Designing a minibinder for a PTS IIB subunit

Our target is a putative lactose/cellobiose-specific IIB subunit of a phosphotransferase system (PTS) from Selenomonadaceae.

Here is its sequence: MIRRIVLICSAGVSTNMLVRRMEHEAARLGYPCSVTFYPIQEVKEASQFADVMLLAPQSAFELAELQVKYPNVKSAVIPKDLYAGIDAVKILDLAQKIVGDY

The site spans helices and loops. It offers hydrophobic side chains such as V13, M17, F61, Y83 and I86, alongside polar S14 and Q58 and positively charged R21 and K80.

We start from this helical, 72-residue binder: PTPEEREDERLKERLEIELAVVKQIFKEGGTEEAREFIRELRAAYRKLAEKIKSERSKEDIREFLEKLEALQ

Predicted complex (target, then binder):
């Protein structure tokens, strides 16, 4: 089963390096997933697609409302230091833990 | 803090995170990727500045855009 990991950002801009590194690490592990970016304005569409939504730290204040509105989709905020450092290994690990594949 | 002050502070934090990401892309040896990301950020934040009413946030964006230009 391919896990659909969605990254949510408030500015509509995401780092291609983070997406590429997450996909590279997933391939290294043999973990079938996709990594897709959605702007926060499209979170409804993202919630219908995603197995897990990871919010960029800039959107952290949105988490509580998002969990109430979309309780069927697991979500969390990416820690600021992991996001700023483009730590795809740890961000992918976070996604796997949240979706329950550990 | 007022609602406007909270929004101003959240924007400032966003800009600090964006700048840290840009610097990390440069550090990782992705100069062309860093410049492409800077172009996307400049376009996005110019549009945002046009919509924002807060003069403090407009000035923070202006300073951010100057920092991005200096990194190129």
């Amino acid at each position: 089963m391919i896990r659909r990991i969605v990254l949510i950002c408030s500015a509509g801009v995401s780092t291609n390096m983070l997406v590429r590194r997450m996909e590279h690490e997933a391939a290294r592990l043999g973990y079938p997933c996709s990594v897709t970016f959605y702007p926060i304005q499209e979170v409804k569409e993202a919630s219908q697609f995603a197995d897990v939504m990871l919010l960029a730290p800039q959107s952290a204040f949105e988490l509580a409302e998002l969990q109430v509105k979309y309780p069927n989709v697991k979500s969390a905020v990416i820690p600021k230091d992991l996001y700023a450092g483009i730590d795809a290994v740890k961000i992918l690990d976070l996604a796997q833990k949240i979706v329950g594949d550990y | 803090p007022t609602p406007e002050e909270r929004e101003d502070e959240r924007l400032k934090e966003r800009l600090e995170i964006e700048l840290a990401v840009v610097k990390q892309i440069f550090k990782e040896g992705g100069t062309e990727e860093a410049r492409e990301f800077i172009r996307e950020l400049r376009a996005a934040y110019r549009k945002l500045a046009e919509k924002i009413k807060s003069e403090r946030s407009k000035e923070d964006i202006r300073e951010f855009l100057e920092k991005l230009e200096a990194l190129q």

Every structure and binding outcome here is a model's prediction, and none is measured. All mutations are in the binder, and we compare each mutant with the best design so far, the parent sequence.

We begin with R10K and I25K, in helix 1. R10 rests against target F61, and I25 against target M17. Predicted binding drops sharply. The model cannot place this mutant reliably; one possible cause is the charge introduced at a hydrophobic contact.

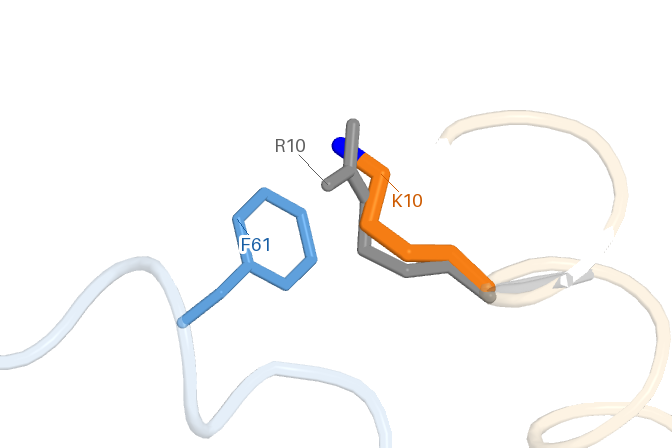
R10K near target F61, overlaid on the parent pose, with the old side chain gray, the new one orange and the target blue. The close-ups each come from a single predicted structure, whose polar contacts are dashed; the text counts only contacts that most of the models share.

Next come R14Q and E33Y. R14 hydrogen-bonds to target S10 and touches Q58, while E33, in helix 2, engages target M17 and forms a salt bridge with R20. Computed binding is about level with the parent sequence. The new residues still touch target Q58 and M17 but lose the polar bonds, which suggests those bonds are dispensable.

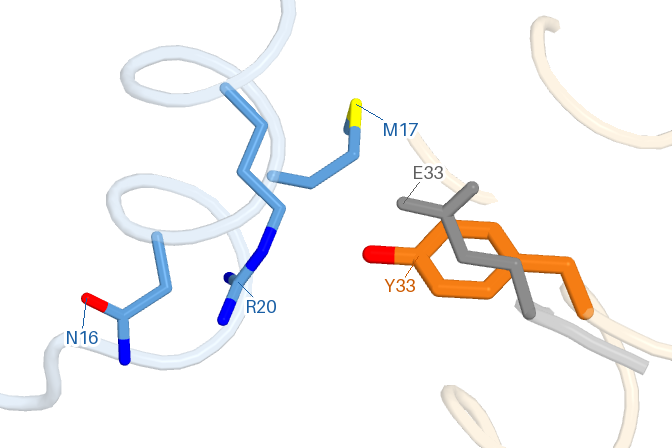
E33Y with target N16, M17 and R20.

Now take R10A and Y45K, where the old residues touch target F61 and A11, respectively. The predicted effect on binding is negative. Neither replacement keeps a lasting contact. The previous mutant also loses the contact with target A11, at no evident cost, so losing F61 is the likelier explanation.

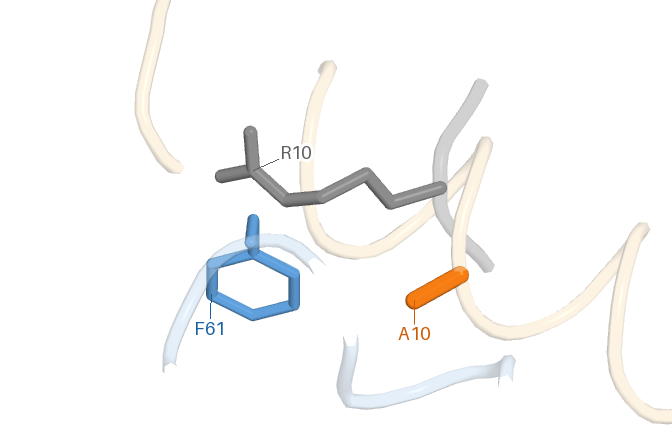
R10A beside target F61.

I17K changes a helix 1 residue nestled among target P57, Q58, K80 and Y83, and E33S changes the partner of target M17 and R20. In the model, this pair appears to impair binding severely. No dependable binding arrangement emerges, plausibly because lysine is costly to bury where isoleucine fits.

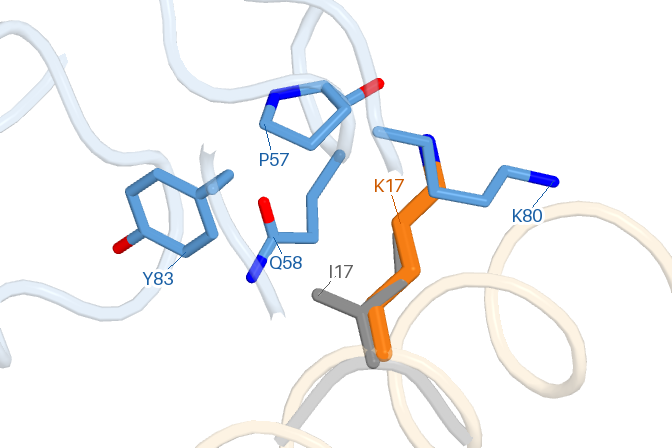
I17K overlaid on the parent pose, among target P57, Q58, K80 and Y83.

Consider I25L and A44V. I25 touches target M17, while A44, in helix 2, only grazes target A11 and V13. Should the binder carry both, its affinity is expected to rise. L25 reaches target I86 as well as M17, and V44 settles against target G12 and V13. Fuller hydrophobic packing probably helps, though we cannot divide the credit. This mutant becomes the parent sequence.

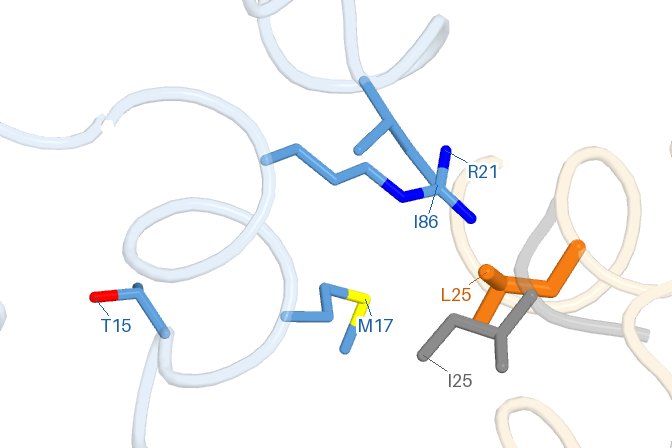
I25L with target T15, M17, R21 and I86.

From there we try A20Y and E40Q. A20, in helix 1, brushes target A84; E40, in helix 2, lies against target V13 and hydrogen-bonds to S14. In predicted binding, the parent sequence has a large advantage. Y20 presses on target A84, and Q40 keeps target V13 but loses S14. Either crowding or the lost bonds could contribute.

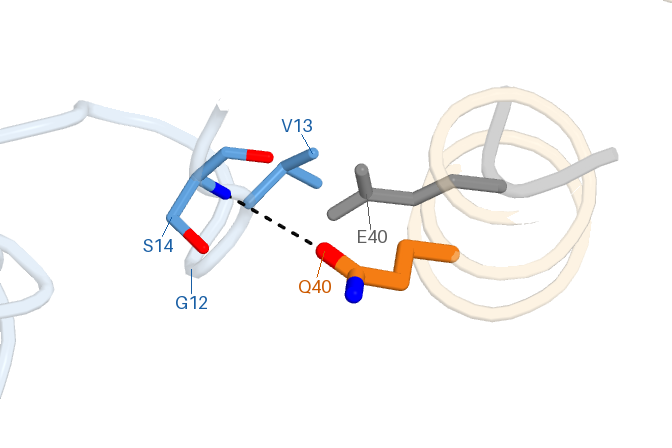
E40Q with target G12, V13 and S14.

A20F changes that same alanine beside target A84, and E33W replaces a glutamate now paired with target R20 and R21. Binding drops steeply, according to the model. F20 meets target K80 and A84, W33 trades the salt bridges for target M17 and I86, and binder I17 loses target Y83. Both mutants with a ring at position 20 fare badly, hinting that space there is limited.

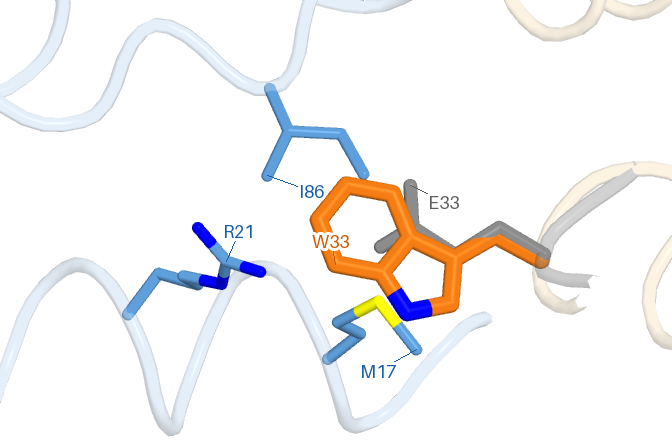
E33W near target M17, R21 and I86, with the parent overlaid on the mutant pose.

Further along helix 1 are Q24M and E28Q. Q24 lies against target G85 and I86, and E28 forms a salt bridge with target R21. Predicted binding is essentially flat. M24 keeps the same neighbors, while Q28 hydrogen-bonds to target R21 and the G85 backbone, perhaps compensating for the salt bridge. We keep the parent sequence.

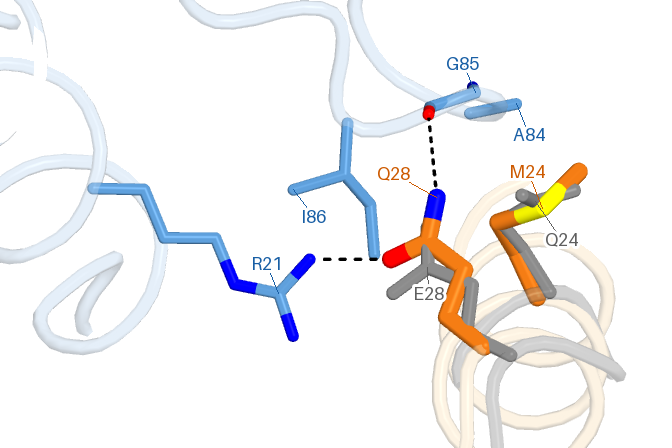
Q24M and E28Q with target R21, A84, G85 and I86.

What about E5N and E9A, early in helix 1, where neither glutamate has a regular partner on the target? The computed effect is neutral. The replacements have no such partner either, which probably explains it.

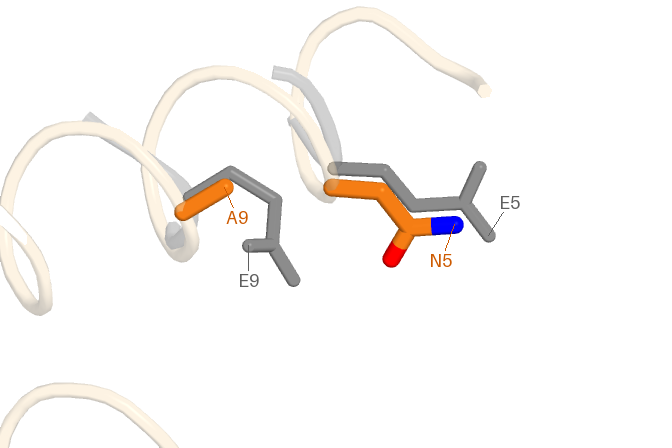
E5N and E9A, with no target residue close enough to draw.

Now we try L25Y and V44T. L25 contacts target M17 and I86, and V44 contacts target G12 and V13. As modelled, the pair appears to weaken binding. Y25 keeps its neighbors, but T44 loses target G12, and binder E33 loses its salt bridge to target R21. Added hydroxyl groups may suit these hydrophobic patches poorly, or the ring may be too bulky.

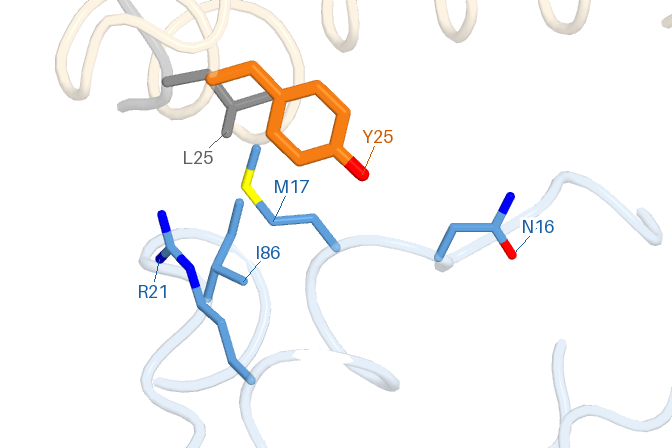
L25Y with target N16, M17, R21 and I86.

E18R replaces a helix 1 residue that hydrogen-bonds to target Q58, and L41I a helix 2 residue against target V13. With both, affinity is expected to fall a long way. The model finds no convincing placement, so contacts cannot tell us whether the reversed charge or the altered branching is responsible.

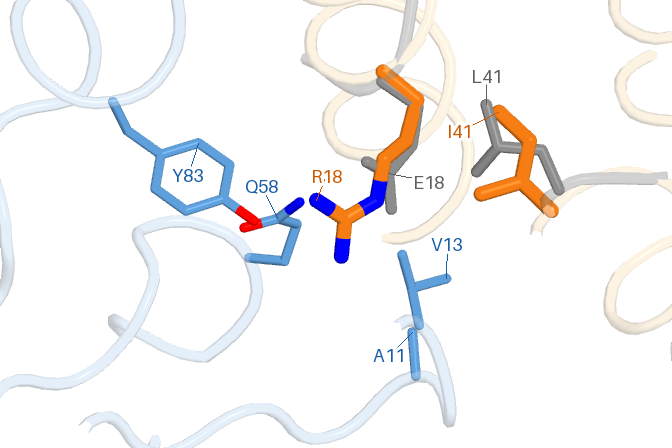
E18R and L41I overlaid on the parent pose, with target A11, V13, Q58 and Y83.

Take E13N and F37L. E13, in helix 1, has no consistent contact, while F37, in helix 2, touches target V13 and M17. The advantage in predicted binding goes to the mutant. N13 hydrogen-bonds to target K80, and L37 sits against target V13 and S14. That serine also gains binder E18 and V21 as partners while losing its hydrogen bonds to binder E40. The new bond to target K80 may help, as may a closer fit around the smaller leucine. Both mutations enter the parent sequence.

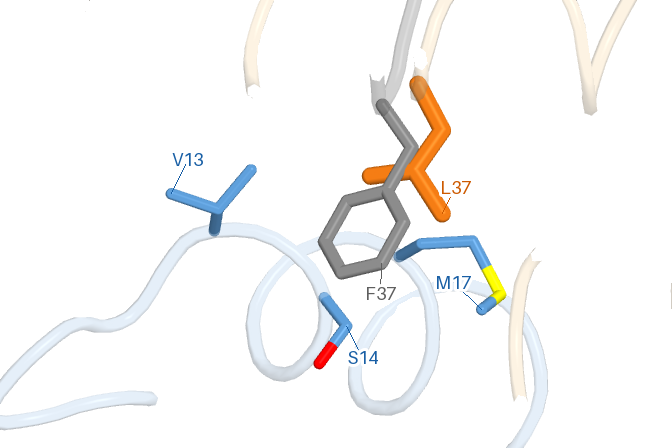
F37L with target V13, S14 and M17.

We turn to L25F and E28D. L25 now touches target I86, and E28 still pairs with target R21. Modelled binding falls sharply. F25 contacts target M17, R21 and I86, while the shorter D28 hardly reaches R21. More contact need not mean a better fit: the ring may crowd this corner just as the salt bridge is lost.

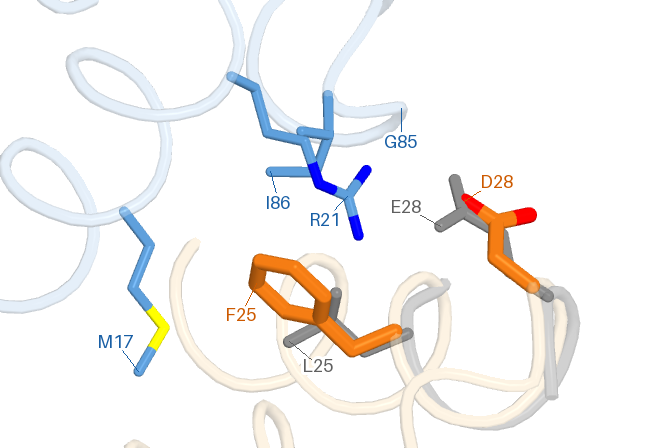
L25F and E28D with target M17, R21, G85 and I86.

R10V and E28L change the partners of target F61 and R21, respectively. Predicted binding is level with the parent sequence, which we retain. V10 still touches target F61, and L28 exchanges the salt bridge for contact with target I86. Nonpolar contact seems an adequate substitute in this combination.

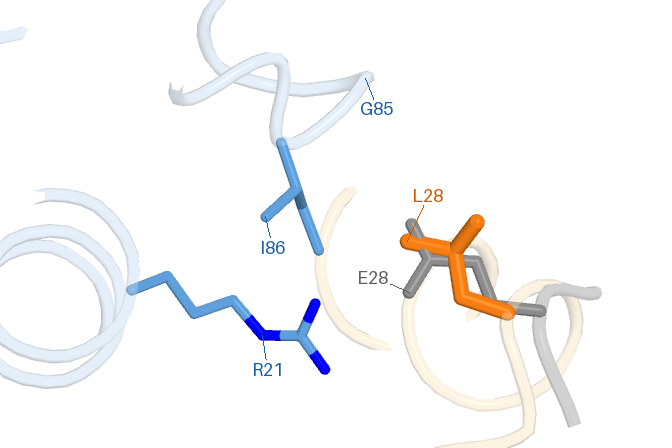
E28L with target R21, G85 and I86.

Then we have R14Q and E40Y. R14 leans on target Q58, and E40 now only skims target V13. The predicted effect is strongly negative. Q14 keeps its partner, while Y40 moves against target V13 and binder V44 loses that contact. Since an earlier mutant tolerates R14Q, the tyrosine is the likelier cause, perhaps by displacing V44.

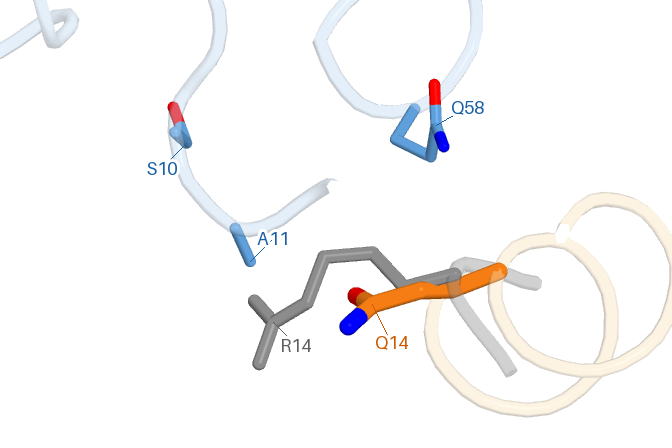
R14Q with target S10, A11 and Q58.

R14S shortens that same neighbor of target Q58, and R56T changes a helix 3 residue with no stable target contact. In the model, they appear to leave binding unaffected. S14 on the binder still touches target Q58, which gains a hydrogen bond from binder E18, and T56 stays unengaged. The long arginine seems unnecessary at position 14.

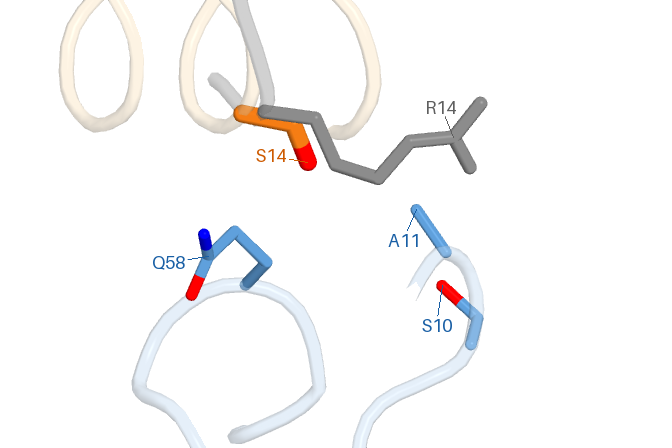
R14S with target S10, A11 and Q58.

From the same parent sequence, we pair R14S with E32D. R14 touches target Q58, while E32, in helix 2, has no persistent partner. With these, affinity is expected to hold steady. The contacts at target Q58 match the previous mutant's and D32 gains none, again suggesting tolerant positions. Neither mutation is kept.

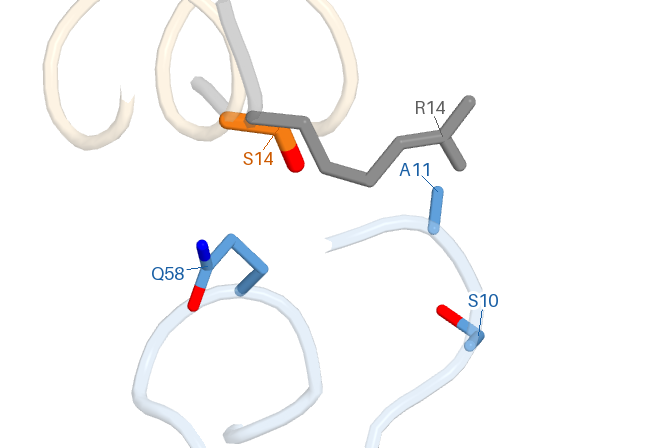
R14S beside target S10, A11 and Q58.

Now consider N13Y and V21N. N13 hydrogen-bonds to target K80, and V21, in helix 1, sits among target S14, Y83, A84 and I86. The prediction favors the parent sequence by a wide margin. Y13 spreads over target P57, Q58 and K80, while N21 hydrogen-bonds to target S14 but loses Y83 and A84. Binder R10, R14 and I17 also lose contacts. A polar residue in a hydrophobic pocket is a plausible cause, though the tyrosine may also shift the helix.

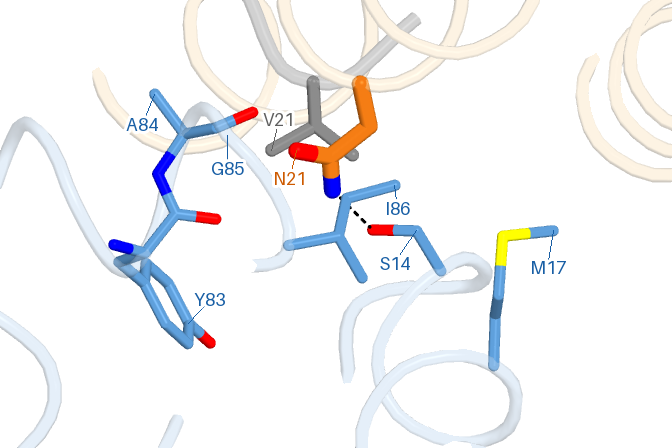
V21N with target S14, M17, Y83, A84, G85 and I86.

The best design therefore carries E13N, I25L, F37L and A44V. It is predicted to bind far better than the start, with a confidently modelled interface.

Here is its sequence: PTPEEREDERLKNRLEIELAVVKQLFKEGGTEEARELIRELRAVYRKLAEKIKSERSKEDIREFLEKLEALQ

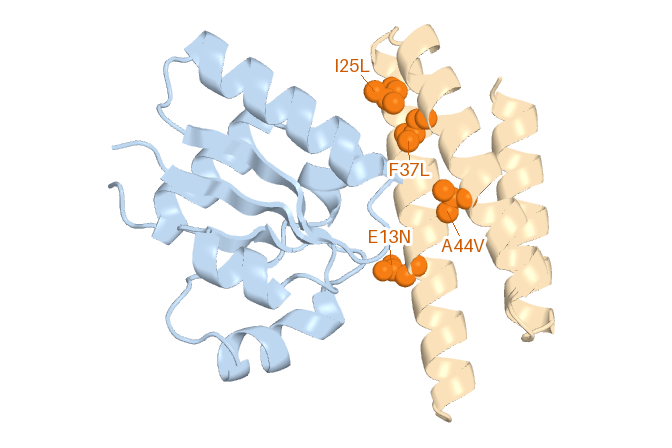
The final complex, with the target pale blue, the binder pale orange and the mutated side chains as orange spheres.

So what does this target want? The predictions favor medium-sized aliphatic side chains at the heart of the interface. On helix 1, I17 fits against target P57, Q58, K80 and Y83, V21 against target Y83, A84 and I86, and L25 against target I86. On helix 2, L37, L41 and V44 gather around target V13. Polar partners surround this core: binder N13 for target K80, binder E18 for target S14, and binder E28 and E33 for target R21. Binder positions 14, 24 and 28 accept some variety, as does position 10 when it still reaches target F61.

Because the mutations come in pairs, the cautions are inferences. The predictions argue against lysine at binder positions 17 and 25, a polar residue at 21, and aromatic bulk at 20, 25 and 40. They favor a snug hydrophobic fit, with charge kept around its edges.